Interviewer: The target is a transcriptional regulator from Oceanicaulis, or possibly one domain of it: MTQPAEAFRHPDRLKLCAFLSPLEEADFQSLKDFVGVSDALMSKHLKALESLGLVKTEKRKHEGRQRTWVSLTREGRAALTDHINHLKSLIDMAGS

The starting minibinder is: GIKFREKYAKKYEKAVKKIIKKYLKNPEKFAEALSELFKSSDEDVAFLLGFSFYVEFLLKGEVKEGKISKKKYKKFLKALEKVREKILKKEKKQ

Here is the predicted structure of the unmutated complex.
């Protein structure tokens, strides 16, 4: 099992990355509201995912305020798809 | 803020919002409509799962606005899990 697959075993991290897949980017607050976790826990998730190269964060000023924007990297998209295909394979074996 | 990757991703956003508004009283018909939308899509599994979670987020908003009860929300979540199962079982050669 690879390091990216291990990260996706965290339900919040899998949910976060799946949510990002149809998006170019989303800001920190939108992701936090979606996943329903504290600032501290969301930051921990993003730091873990970024350290694996699965997401990228960028701080940008907007109307005098600094916002953290998050996007899924090309590597992150590939790893997510591989993980989901692996899950589909397991479900097919169990359901058949 | 949310920024969709492609203009047709906004098309799916519109479609899921319409489905939610139309079937807010009927979780089974909601799940049928959403499954048909995703079944006919040529998007990959990660994209479809992402939109299913976005639908969950929108339903959470309906609870906060008092438009559905927490009990009904749980029924929608169970129906949505069936949609996700269909996404994961969907045979796609892309």
């Amino acid at each position: 099992m690879t390091q990216p697959a291990e990260a996706f075993r965290h339900p919040d991290r899998l949910k976060l990355c799946a949510f990002l897949s149809p998006l170019e980017e989303a800001d920190f607050q939108s992701l936090k509201d979606f996943v329903g976790v504290s600032d501290a826990l969301m930051s921990k998730h993003l730091k873990a995912l970024e350290s694996l190269g699965l997401v990228k964060t960028e701080k940008r000023k907007h109307e005098g305020r600094q916002r953290t924007w998050v996007s899924l990297t090309r590597e992150g998209r590939a790893a997510l798809t591989d993980h989901i295909n692996h899950l589909k394979s397991l479900i097919d074996m169990a359901g058949s | 803020g949310i920024k969709f990757r492609e203009k047709y991703a906004k098309k799916y956003e519109k479609a899921v919002k319409k489905i939610i508004k139309k079937y807010l009283k009927n979780p089974e018909k909601f799940a049928e409509a959403l499954s048909e939308l995703f079944k006919s899509s040529d998007e990959d599994v990660a994209f479809l799962l992402g939109f299913s979670f976005y639908v969950e987020f929108l339903l959470k908003g309906e609870v906060k606005e008092g438009k559905i009860s927490k009990k009904k929300y749980k029924k929608f979540l169970k129906a949505l899990e069936k949609v996700r199962e269909k996404i994961l079982k969907k045979e796609k050669k892309q």

Where do they meet?

Designer: The binder's first strand pairs with the target's strand at Glu24 to Asp27. Its third helix lies across target Phe19, Pro22 and Phe34, reaching Leu80 and Ile84. All structures and binding verdicts here are computed, not measured. Each design modifies the template, meaning the best sequence so far.

Interviewer: What does F4K+F47V+G50F do?

Designer: Binder Phe4 rests on target Leu23 and Phe47 on Pro22, while Gly50 grazes the surface around target Ala18. The design is predicted to impair binding severely, and no reliable pose emerges. Lost hydrophobic contact or crowding at position 50 could be responsible.

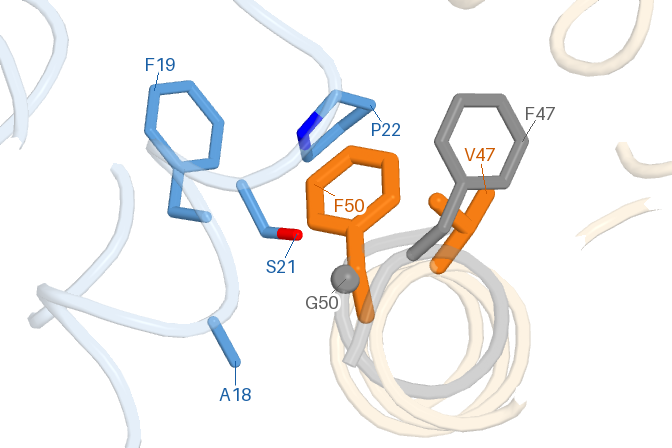
G50F and F47V by target Ala18, Phe19, Ser21 and Pro22, with old side chains gray, new ones orange and target residues blue. Here and below, any dashes link polar atoms that lie close in one sampled model; only those that persist from model to model count as bonds in the text.

Interviewer: And F4Y+F57L?

Designer: These phenylalanines touch target Leu23 and Phe34, respectively. Replacing them is computed to be unfavorable. Tyr4 keeps its partner, but Leu57 sits against target Phe19 instead, so losing the aromatic pairing with Phe34 may matter.

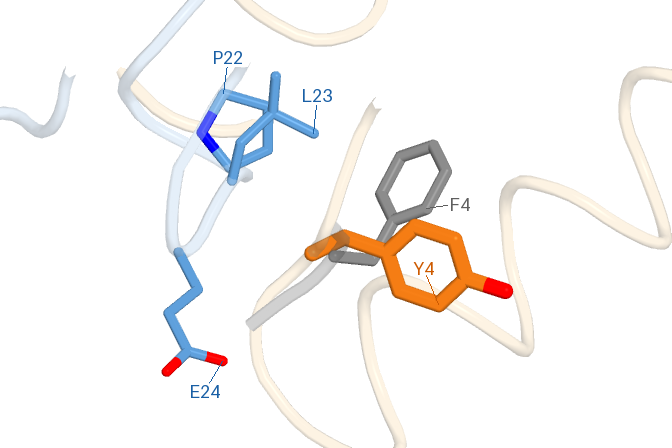
F4Y beside target Pro22, Leu23 and Glu24.

Interviewer: How about I2Y+A9L?

Designer: Binder Ile2 nestles among target Phe19, Leu23 and Ser30, and Ala9 skims Pro22. The pair is predicted to impair binding. Tyr2 meets target Leu23 and Ala26 but loses Phe19, and Leu9 makes no lasting contact. Perhaps the ring fits less well than branched isoleucine.

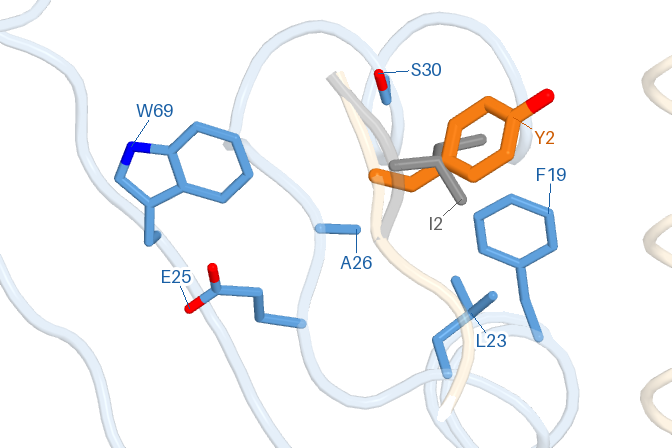
I2Y among target Phe19, Leu23, Ala26 and Ser30.

Interviewer: What about A46P+F47D+F53Y, in the third helix?

Designer: Binder Ala46 touches target Leu80, and its backbone hydrogen-bonds to Ser21. Phe47 covers target Pro22, and Phe53 meets target Lys15, Ala18 and Phe34. This design is predicted to improve binding and becomes the template. Pro46 spans target Leu80, Thr81 and Ile84, Asp47 hydrogen-bonds to target Ser21, and Tyr53 keeps the old ring's partners. Plausibly, proline broadens the packing while aspartate replaces the lost backbone bond, though no substitution is tested alone.

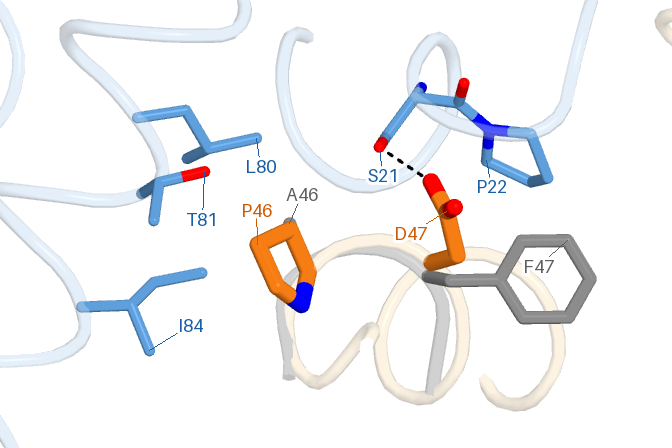
A46P and F47D with target Ser21, Pro22, Leu80, Thr81 and Ile84.

Interviewer: Then E6G+D47F+Y53F?

Designer: Binder Glu6 has no stable target partner, while Asp47 and Tyr53 sit as just described. The combination is computed to be unfavorable. Phe47 cannot make the side-chain bond to target Ser21, though the Pro46 backbone gains one, and binder Tyr8 leaves target Pro22. This suggests Asp47, Tyr53 or both contribute, but glycine might also loosen the first helix.

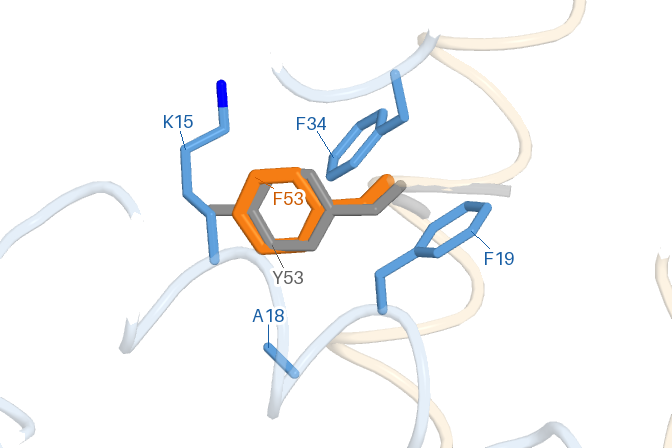
Y53F near target Lys15, Ala18, Phe19 and Phe34.

Interviewer: What happens with F4T+P46Q+L88N?

Designer: Binder Phe4 covers target Pro22 and Leu23, Pro46 the Leu80 patch, and binder Leu88 touches target Lys88 and Ile91. The substitutions are predicted to impair binding greatly. Thr4 and Asn88 hardly reach the target, and Gln46 hydrogen-bonds to target Thr81 but loses Ile84. One polar bond probably cannot repay hydrophobic losses across the interface.

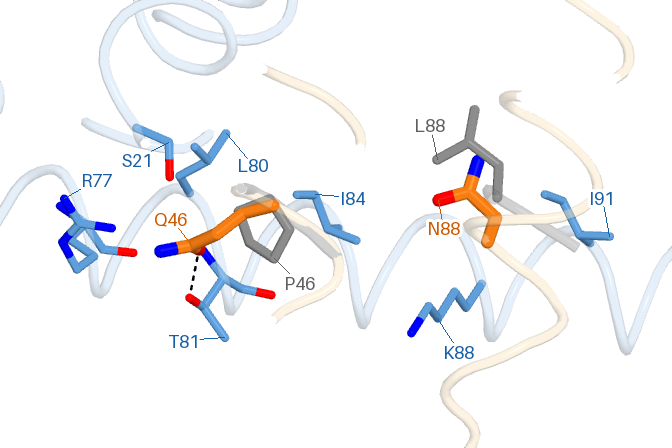
P46Q and L88N with target Leu80, Thr81, Ile84, Lys88 and Ile91.

Interviewer: And G1L+F57H+K60Y?

Designer: The binder's Gly1 backbone bonds to target Asp27 and Ser30. Phe57 lies against target Phe19, Ser30 and Phe34, and Lys60 bonds to the target backbone at Asp33 and Phe34. This set is computed to be unfavorable. Leu1 adds contact with target His62 and Trp69, but His57 and Tyr60 largely disengage, which likely outweighs that gain.

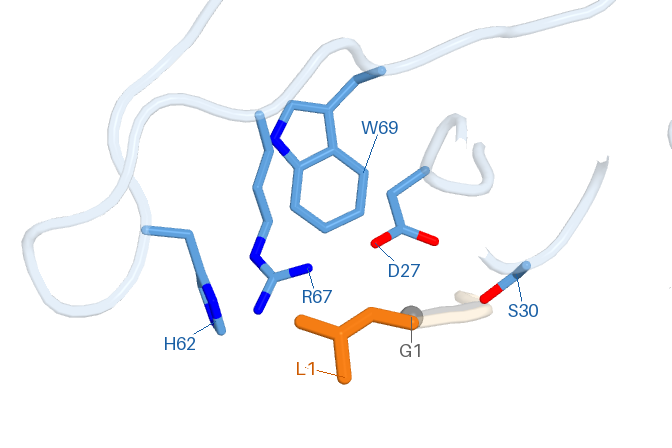
G1L near target Asp27, Ser30, His62 and Trp69.

Interviewer: How does R5K+Y54V fare?

Designer: Binder Arg5 bonds to the backbone of target Ser21 and Pro22, near the similarly charged target Arg77. Tyr54 only brushes target Phe19. The pair is computed to be favorable and is carried forward. Lys5 keeps those bonds and the nearby positive charge, while Val54 settles against target Phe19 and Leu23. Binder Asp44 and Lys64 gain salt bridges to target Arg77 and Asp33, respectively. The smaller valine may let the helix seat better, although Lys5 could contribute.

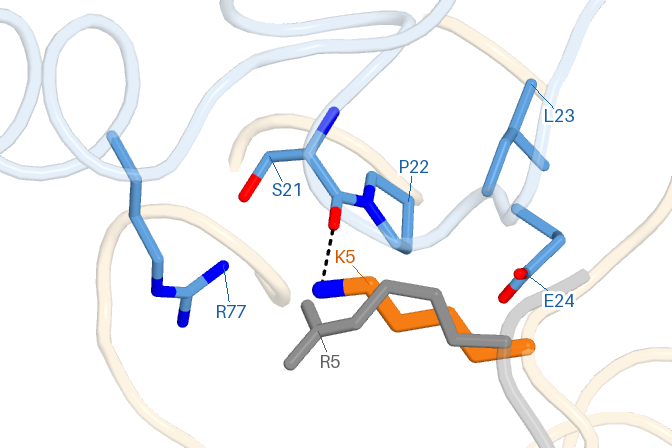
R5K beside target Ser21, Pro22, Leu23 and Arg77.

Interviewer: What of K64H+K92R?

Designer: These lysines form salt bridges with target Asp33 and Asp92, respectively. Predicted binding is about the same, so the template stays. Both bridges disappear, suggesting that they add little.

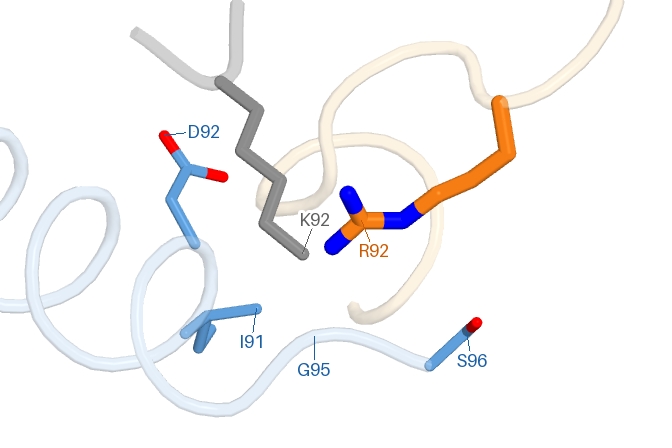
K92R near target Ile91 and Asp92, with the old binder laid onto the new pose.

Interviewer: And V16I+V45T?

Designer: Binder Val16 has no lasting target contact, and Val45 touches target Ile84. The design is predicted to improve binding, making it the new template. Thr45 retains that contact and hydrogen-bonds to target Lys88. Adding a hydroxyl while keeping valine's shape is a plausible explanation, though Ile16, still off the interface, might help internally.

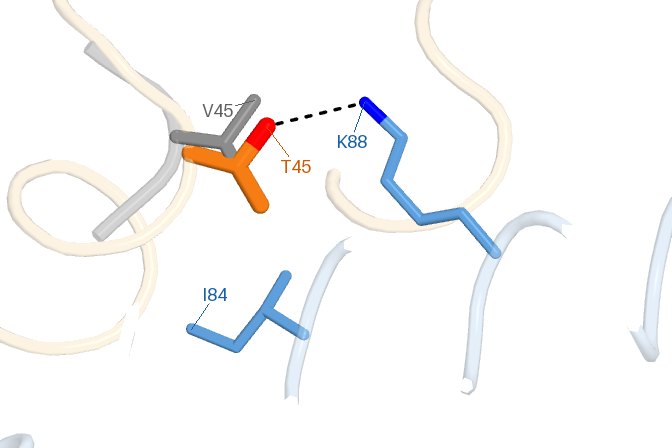
V45T with target Ile84 and Lys88.

Interviewer: What follows from V54F+K60H?

Designer: Binder Val54 sits on target Phe19 and Leu23, and Lys60 holds the target backbone at Asp33 and Phe34. Changing both is computed to be strongly unfavorable. Phe54 scarcely meets target Phe19, and His60 loses the backbone bonds. As with tyrosine earlier, a ring at 54 may fit poorly, and histidine probably lacks lysine's reach.

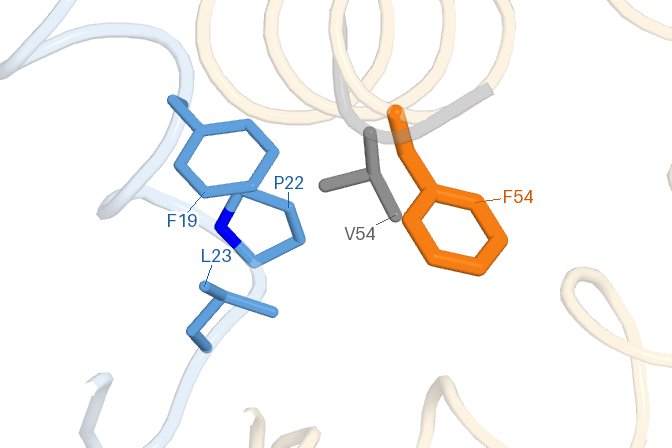
V54F by target Phe19, Pro22 and Leu23.

Interviewer: How about A15K+F57Y?

Designer: Binder Ala15 has no regular target partner, while Phe57 contacts target Phe19, Ser30 and Phe34. The computed effect is neutral. Lys15 stays unengaged, and Tyr57 preserves the packing and adds a hydrogen bond to target Ser30, without evident benefit.

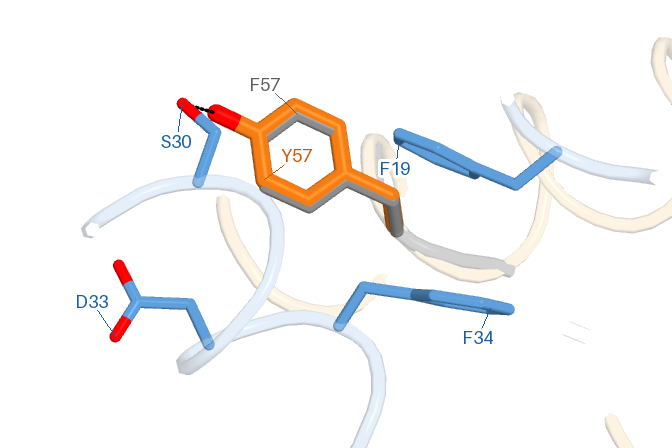
F57Y among target Phe19, Ser30, Asp33 and Phe34.

Interviewer: And F51L+V55A+F57Y?

Designer: The template still has Phe57 in that site, with Phe51 on target Pro22 and Val55 off the interface. Binding is predicted to stay roughly level. Leu51 still covers the proline and Tyr57 again bonds to target Ser30, so position 51 seems not to require a ring.

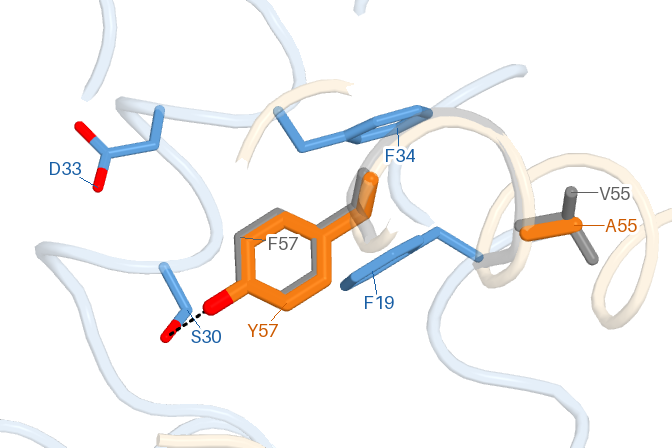
F57Y and V55A with target Phe19, Ser30, Asp33 and Phe34.

Interviewer: What about F4L+P46N+Y53Q?

Designer: Binder Phe4 touches target Leu23, Pro46 the Leu80 patch, and Tyr53 target Lys15, Ala18, Phe19 and Phe34. Together the substitutions are predicted to impair binding. Leu4 keeps its partner. Asn46 bonds to target Thr81 and the Arg77 backbone but loses Ile84, and Gln53 gives up target Lys15 and Ala18. Again, polar bonds appear a poor trade for packing.

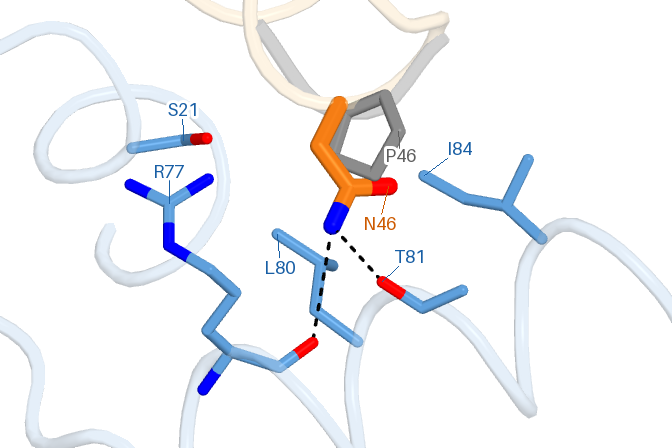
P46N near target Arg77, Leu80, Thr81 and Ile84.

Interviewer: Then F57Y+V63L?

Designer: Binder Phe57 occupies its site by target Phe19 and Phe34, and Val63 makes no consistent contact. Predicted binding is essentially unchanged, and the template stands. Tyr57 once more bonds to target Ser30, perhaps only repaying the cost of removing its hydroxyl from water.

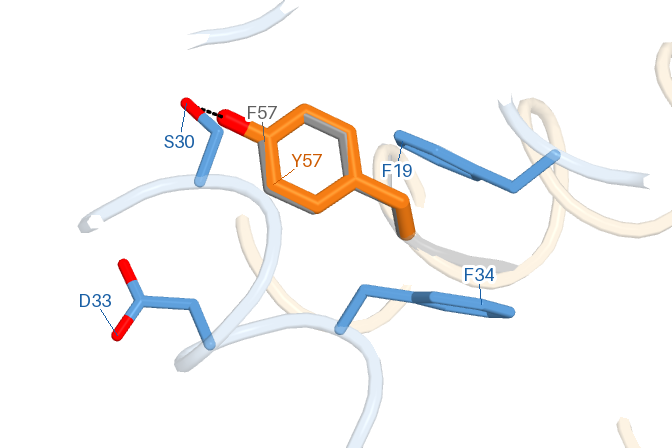
F57Y beside target Phe19, Ser30, Asp33 and Phe34.

Interviewer: What does A9M+K92N do?

Designer: Neither binder residue holds the target steadily in this template. The pair is computed to be neutral and is not kept. Met9 finds no partner and Asn92 merely grazes target Lys88, consistent with peripheral positions.

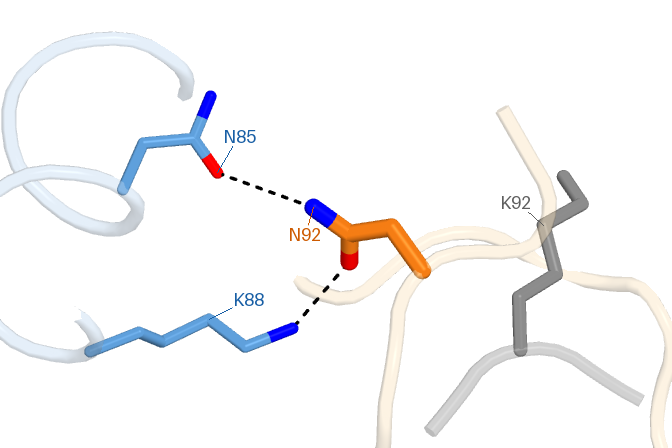
K92N near target Asn85 and Lys88.

Interviewer: And F51Y+K60R?

Designer: Binder Phe51 covers target Pro22, and Lys60 bonds to the backbone of target Asp33 and Phe34. This design is predicted to impair binding. Tyr51 stays on the proline, but binder Tyr8 leaves it, and Arg60 keeps only the Asp33 bond. The added hydroxyl may disturb neighboring packing, or arginine may suit that backbone less well.

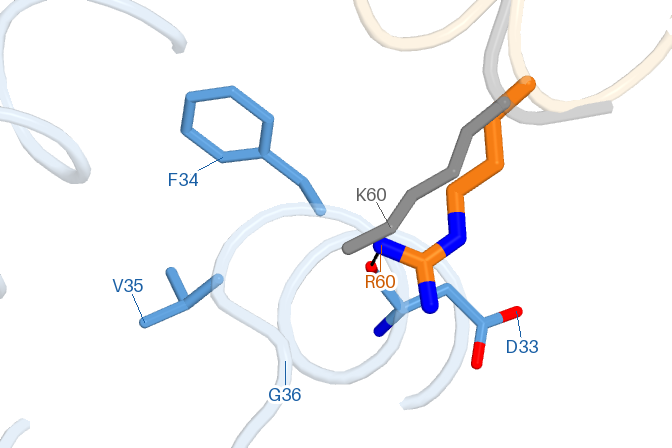
K60R by target Asp33, Phe34, Val35 and Gly36.

Interviewer: Which design comes out best overall?

Designer: The one carrying R5K+V16I+V45T+A46P+F47D+F53Y+Y54V. It is predicted to improve binding greatly over the start, with a confidently modelled interface: GIKFKEKYAKKYEKAIKKIIKKYLKNPEKFAEALSELFKSSDEDTPDLLGFSYVVEFLLKGEVKEGKISKKKYKKFLKALEKVREKILKKEKKQ

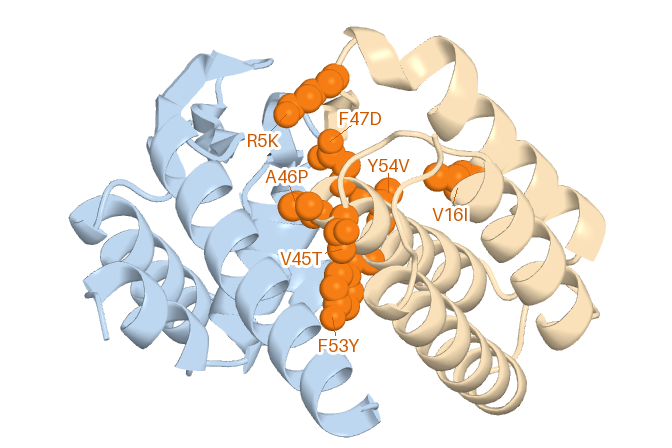
The whole final complex, with the target pale blue, the binder pale orange and side chains that differ from the start as orange spheres.

Interviewer: So what does this target want from a binder?

Designer: The predictions favor backbone pairing along target Glu24 to Asp27, with binder Ile2 and Phe4 covering target Leu23. On the binder's helix, they favor compact valine at 54, aromatic rings at 53 and 57 against target Phe19 and Phe34, and phenylalanine or leucine at 51 over target Pro22. Proline at 46 suits the target's Leu80 and Ile84 patch.

Around that core, the favored designs pair binder Thr45 with target Lys88, Asp47 with target Ser21 and Arg77, and Lys60 with the target backbone. Designs fare worse with rings at 2 or 54, lysine or threonine at 4, amides at 46, bulk at 50, or replacements for Lys60. Because substitutions come in groups, these preferences are inferences, but the predictions repeatedly favor preserving hydrophobic packing over trading it for hydrogen bonds.